The target was methenyltetrahydrofolate cyclohydrolase from Emiliania huxleyi, possibly a single domain of it.

Target sequence: TPEAVLQLLQQRGVALAGSHALVIGRSRIVGSPLAAALLAADATVSVAHSRTKGLASLCRSADVIVSCAGYPGLVRGAWVKDGAAVVSVG

Starting minibinder sequence: PTLYIIEDGEWDIVIETEATGYDTERIVRIGRRQLRRVLAEGVEERADVTYTDEDGNELNITLIRRQ

All structures and binding outcomes described here were computed by a predictive model rather than measured.

The first candidate carried E7N. In the binder's first strand, Glu7 had packed against target Val5 and Val89 and hydrogen-bonded to the backbones of Thr1 and Ser88. The predicted effect was neutral, and the starting design remained the template. Asn7 kept only the backbone bond to Ser88, suggesting that the glutamate's other contacts were dispensable.

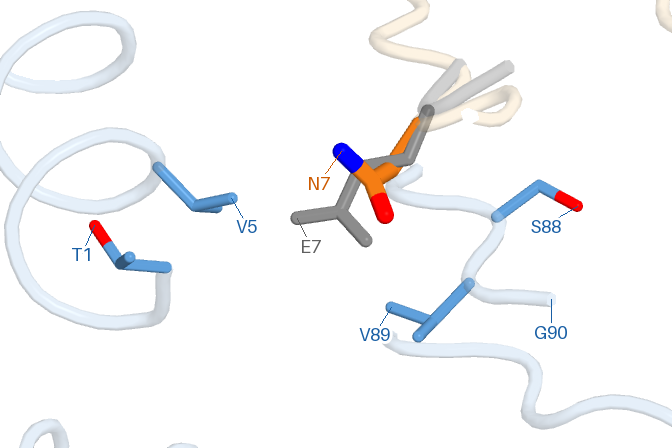
E7N is shown near target Thr1, Val5, Ser88 and Val89, with the old side chain gray, the new one orange and target residues blue. Here and below, any dashes link polar atoms that lie close in one sampled model; a bond that most other predictions lack is treated as absent in the text.

E25S changed a residue in the binder's first helix that had rested against target Pro72 and Gly73 and formed a backbone hydrogen bond with Pro72. The candidate was a better predicted binder and became the template. Ser25 retained the bond but gave up the packing, so the contacts did not explain the gain.

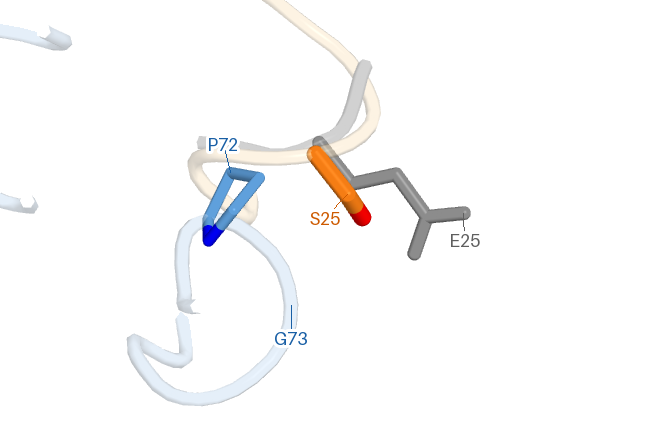
E25S is shown beside target Pro72 and Gly73.

L3F replaced a first-strand leucine that had lain against target Arg12 and Ala85, its backbone paired with Ala84 and Val86. The predicted effect was strongly negative. The binder shifted, leaving Phe3 against Val86 alone, and neighboring binder residues lost contacts with target Gly83, Val86 and Leu9. The rigid ring was probably too bulky to preserve the strand pairing.

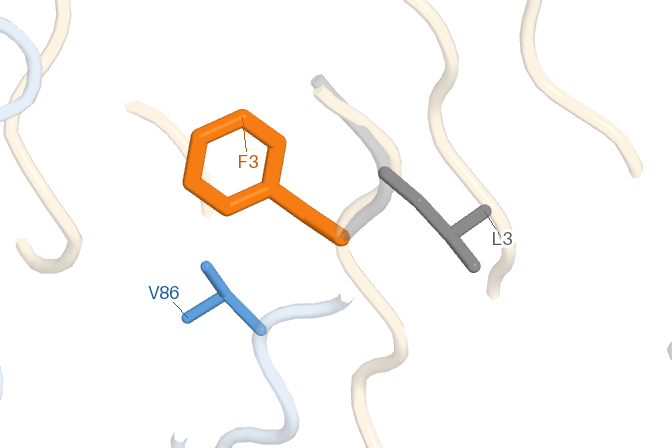
L3F is shown near target Val86, with the old binder laid onto the new pose.

Next came L3M+D23E+T24R+R32I. Binder Leu3 had contacted target Arg12, Ala84, Ala85 and Val86, and loop residue Asp23 had formed a salt bridge with Arg76. In the helix, Thr24 had touched Pro72 and bonded to Val75 through its backbone, while Arg32 had grazed Gly90. This was a much poorer predicted binder. Met3 and Glu23 preserved their predecessors' contacts, and Ile32 made no lasting ones. Arg24 bonded to target Ser88 but lost Pro72 and Val75, and binder Ser25 also lost its bond to Pro72. A loosened helix was a plausible cause, although no edit was isolated.

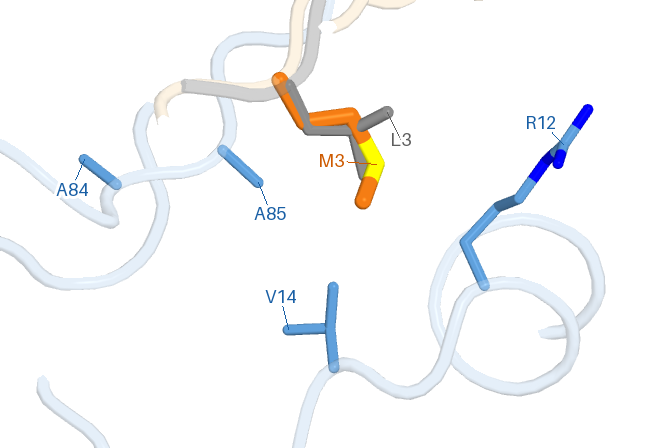
L3M is shown with target Arg12, Val14, Ala84 and Ala85.

In P1R+T2E+V14Y+D23Y, the binder's original Pro1 had bonded to the backbone of target Gly83, and Thr2 had skimmed Val80 through Ala84. Binder Val14, in the second strand, had leaned on target Arg12, and Asp23 had engaged Arg76 and Gly77. The candidate proved a far poorer predicted binder. It could not be docked with confidence; loss of the charge pair with Arg76 was one possible contributor.

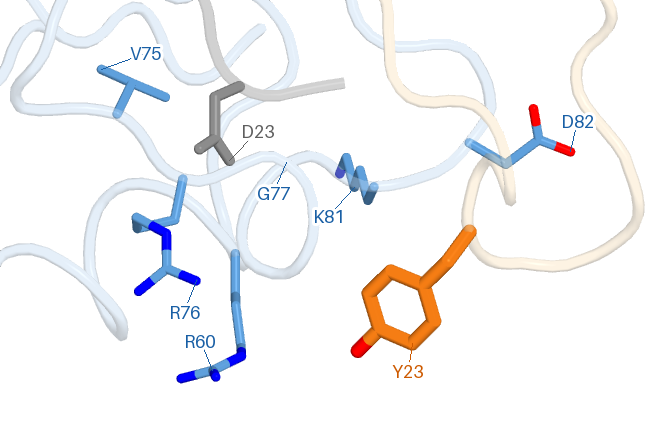
D23Y is shown near target Val75, Arg76 and Gly77, with the variant laid onto the template's pose.

L3F+I6S+E7T+D12Y altered binder Leu3, which had paired with the target strand, together with Ile6, Glu7 and Asp12, which had packed against target Ser88, Val89 and Leu8, respectively. The predicted effect was again strongly negative. No reliable binding arrangement emerged. L3F had been damaging alone and might have sufficed here.

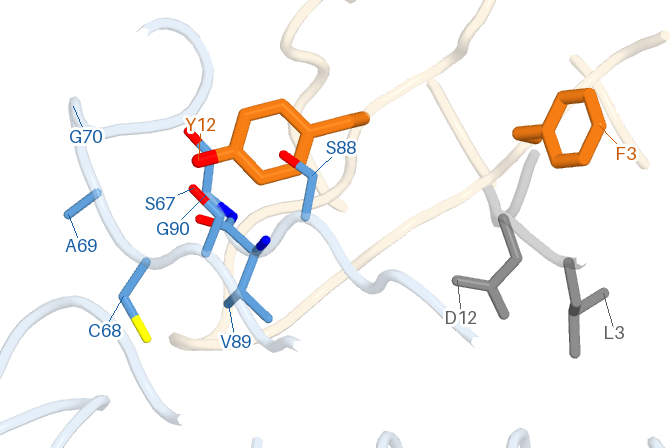
L3F and D12Y are shown with target Ser67 to Gly70 and Ser88 to Gly90, with the variant laid onto the template's pose.

V14R substituted the binder valine that had packed against target Arg12. The result was a much poorer predicted binder. Arg14 only brushed target Leu8 and Gln11, while binder Pro1 lost its bond to Gly83 and Ile5 its contact with Leu9. A long, positive side chain probably suited neither the space nor the charge beside Arg12.

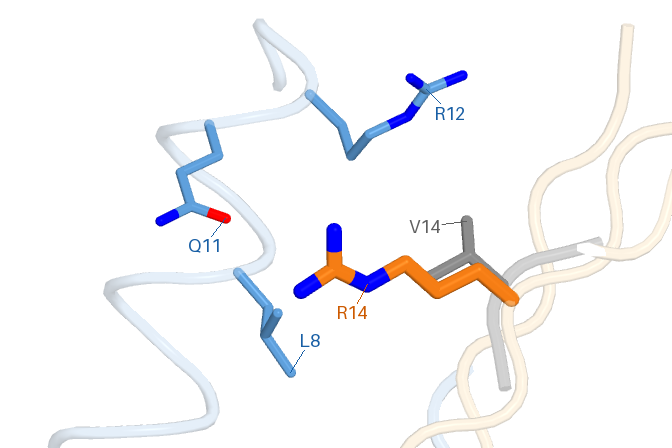
V14R is shown near target Leu8, Gln11 and Arg12.

I6V shortened a first-strand side chain that had rested on target Ser88. The predicted effect was negligible, and the template was kept. Binder Val6 made the same contact, so the extra carbon of isoleucine appeared unnecessary.

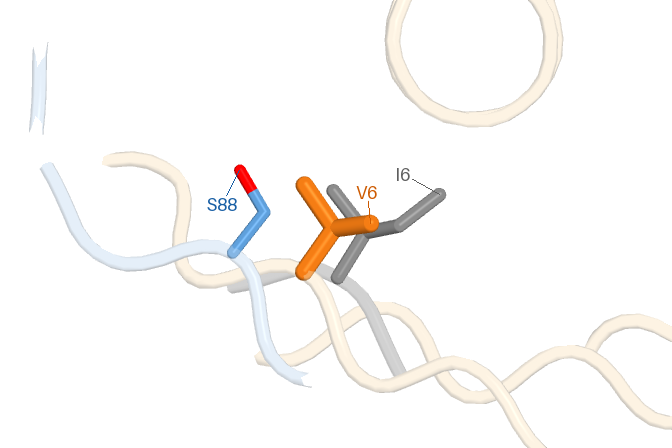
I6V is shown beside target Ser88.

T24E changed the helix threonine that had touched target Pro72 and shared a backbone bond with Val75. The predicted effect was positive, and this candidate became the template. Glu24 kept that bond, packed against Gly73, Val75 and Ser88, and added hydrogen bonds to Ser67, Ser88 and the backbones of Leu74 and Val75. Its carboxylate probably suited this cluster of hydroxyl and amide donors, outweighing the contacts lost by binder Ile6 and Ser25.

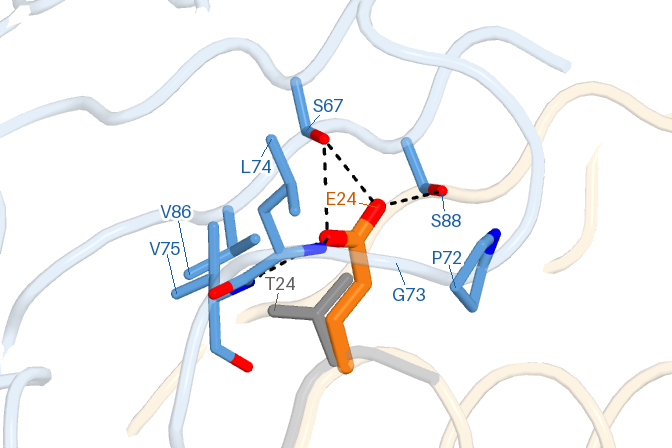
T24E is shown among target Ser67, Gly73, Leu74, Val75 and Ser88.

The following candidate combined E7D+D23G+E24I+I64V. Binder Glu7 had paired with the backbone of target Ser88, Asp23 had bound Arg76 and Gly77, and Glu24 had engaged Ser67, Ser88 and the loop around Val75; Ile64 had made no stable contact. It was a far poorer predicted binder. Its position on the target was uncertain, plausibly because neither glycine nor isoleucine could replace the polar contacts of the adjacent acids.

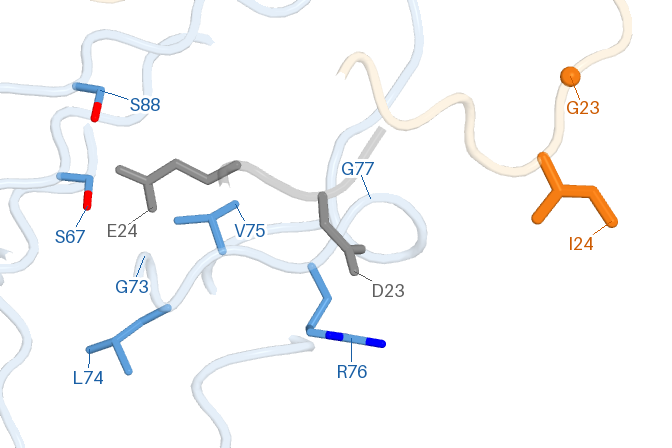
E24I and D23G are shown near target Ser67, Val75, Arg76 and Ser88, with the variant laid onto the template's pose.

P1R+T2I+D12L+R46E involved binder Pro1, which had bonded to target Gly83, Thr2, which had lightly touched Val80 through Ala84, and Asp12, which had packed against Leu8. Binder Arg46 had lacked a persistent contact. This candidate was a better predicted binder, and all four edits entered the template. Arg1 kept the Gly83 bond and added bonds to the backbone of target Arg12 and, through its own backbone, to Asp82. Ile2 settled against Val80 and Asp82, whereas Leu12 only grazed Leu8 and Glu46 stayed clear. Binder Glu24 gained contact with Pro72, and Ile5 lost Val87. Firmer attachment of the amino terminus might have explained the gain, but the edits were not separated.

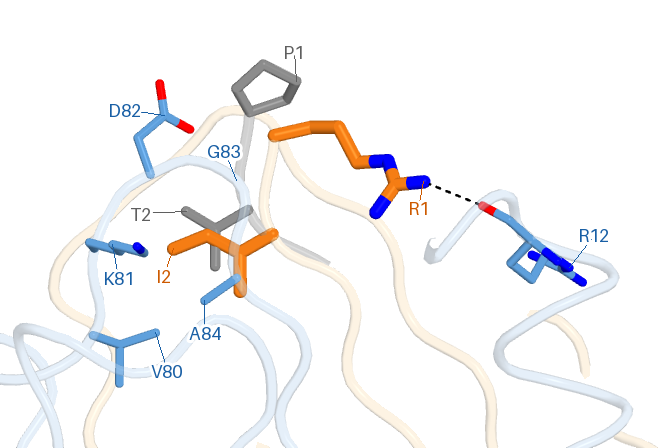
P1R and T2I are shown with target Arg12 and Val80 to Ala84.

L12I exchanged the second-strand leucine that had scarcely reached target Leu8. The candidate was a comparable predicted binder and was not adopted. Binder Ile12 did pack against Leu8, but this contact apparently added little.

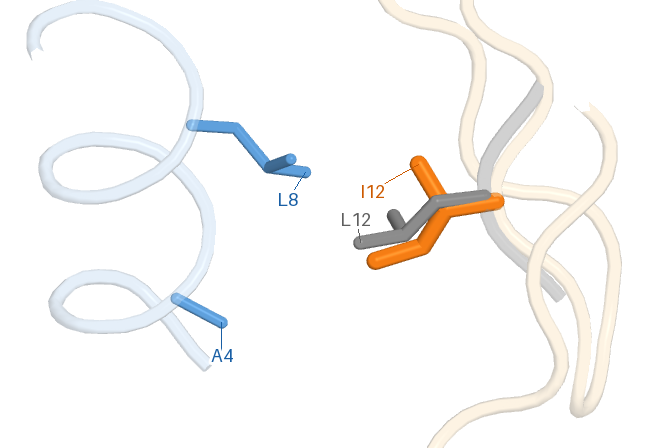
L12I is shown near target Ala4 and Leu8.

R1K replaced the binder's terminal arginine, which had hydrogen-bonded to target Arg12, Asp82 and Gly83. The predicted effect was neutral, leaving the template unchanged. Lys1 lost the bond to Arg12 but kept those made by its own backbone, implying that the guanidinium group was not essential.

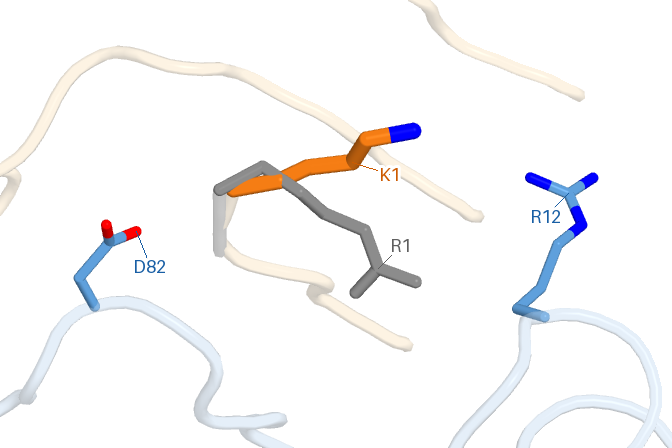
R1K is shown with target Arg12 and Asp82.

I5W+V14E+S25W+V28E spanned the binder's sheet and helix. Ile5 had packed against target Leu8 and Leu9 while pairing with Val86 and Ser88, and binder Val14 had touched Leu8 and Arg12. Ser25 had skimmed target Pro72 and Gly73, and Val28 had rested on Pro72. The predicted effect was heavily negative. No dependable complex was obtained. Large rings and new charges at these largely nonpolar contacts probably disrupted the fit, though individual contributions were unresolved.

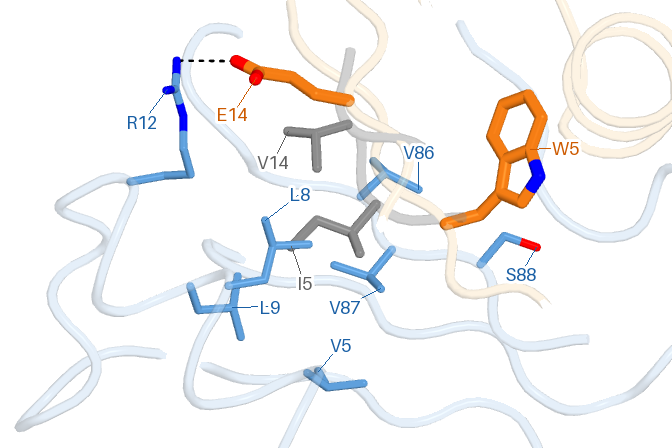
I5W and V14E are shown near target Leu8, Leu9, Arg12 and Val86 to Ser88, with the variant laid onto the template's pose.

In E7N+E16P+E24Y+R32E, binder Glu7 had contacted target Ser88 and Val89, and second-strand Glu16 had formed a salt bridge with Arg12. Glu24 had bonded to target Ser67, Val75 and Ser88, while Arg32 had made no regular contact. This was a much poorer predicted binder. Asn7 still bonded to Ser88 and Glu32 stayed clear, but Pro16 lost the salt bridge, and Tyr24 packed against Ser67, Pro72 and Ser88 without hydrogen bonding. Other binder contacts with Arg12 and Arg76 also lapsed. Since E7N alone had been neutral earlier, removal of the acids at 16 and 24 was the likelier cause.

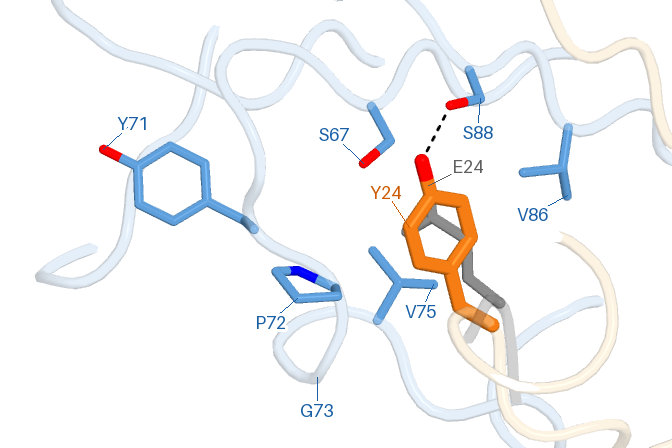
E24Y is shown among target Ser67, Pro72, Val75 and Ser88.

R1Y+Y4V+I5L+E7N ran along the binder's terminus and first strand. Arg1 had bonded to target Arg12, Asp82 and Gly83, Tyr4 had touched Val86, Ile5 had contacted Leu8, Leu9, Val86 and Ser88, and Glu7 had met Ser88 and Val89. A far poorer predicted binder resulted. Tyr1 now paired with target Val86 and Leu5 with Ser88 and Gly90, while Val4 touched Ser88 and Asn7 bonded to Gly90. The strand appeared to have slipped along the target, costing binder Ile2 and Leu3 their contacts with Val80, Ala84 and Ala85. The slip could not be assigned to one edit.

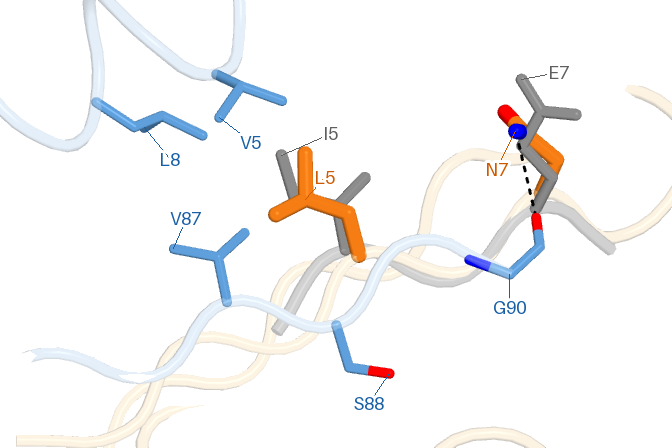
I5L and E7N are shown near target Leu8, Ser88 and Gly90, with the old binder laid onto the new pose.

V14I+E16K+E24Y+T62I altered binder Val14, Glu16 and fourth-strand Thr62, which had engaged target Arg12 by packing, a salt bridge and a hydrogen bond, respectively. It also altered Glu24, which had bonded to Ser67, Val75 and Ser88. The predicted effect was strongly negative. Ile14 and Ile62 only brushed Arg12, and Lys16 made no sustained contact, perhaps through charge repulsion. Tyr24 bonded to Ser88 but lost Ser67 and Val75. Weakening at either site could have accounted for the decline.

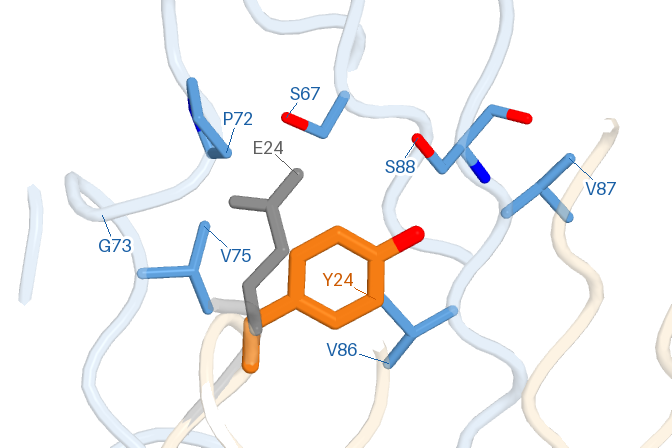
E24Y is shown with target Ser67, Pro72, Val75, Val86 and Ser88.

E24R reversed the charge of the binder glutamate that had bonded to target Ser67, Val75 and Ser88 and touched Pro72. The candidate was a much poorer predicted binder. Arg24 still bonded to both serines and paired with Val75 through its backbone, but lost the side-chain bond to Val75 and the packing against Pro72, Val75 and Ser88. Binder Val28 also left Pro72. Arginine probably fitted less snugly, and its side chain could not accept a hydrogen bond from a backbone amide.

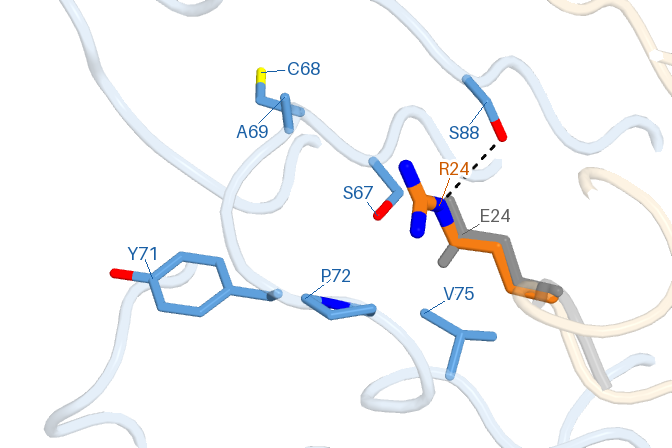
E24R is shown among target Ser67, Pro72, Val75 and Ser88.

The best design carried P1R+T2I+D12L+T24E+E25S+R46E. It was a far better predicted binder than the starting design, with a confidently modelled interface.

Final sequence: RILYIIEDGEWLIVIETEATGYDESRIVRIGRRQLRRVLAEGVEEEADVTYTDEDGNELNITLIRRQ

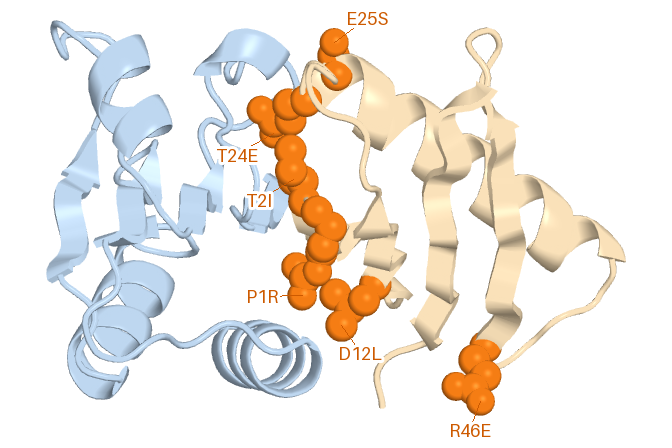
The final complex is shown with the target pale blue, the binder pale orange and side chains that differ from the start as orange spheres.

Overall, the predictions favored a binder strand paired in register with target Ala84 to Ser88, with aliphatic Leu3 and Ile5 against target Arg12, Ala85, Leu8 and Leu9. They favored glutamate at binder position 24, bonding to target Ser67, Ser88 and Val75, and serine over glutamate at 25. The best design also met target Arg12 with a compact Val14, an acidic Glu16 and a polar Thr62, and placed Asp23 by target Arg76 and Val28 on Pro72, although of these only Val14 was varied alone. Arg1 and Ile2 belonged to a favorable combination, with lysine serving equally at position 1, and binder positions 6, 7 and 12 tolerated the modest changes tested singly. The clearest substitutions to avoid were phenylalanine at binder position 3 and arginine at 14 or 24; combinations that removed the acids at 16, 23 or 24 were also disfavored.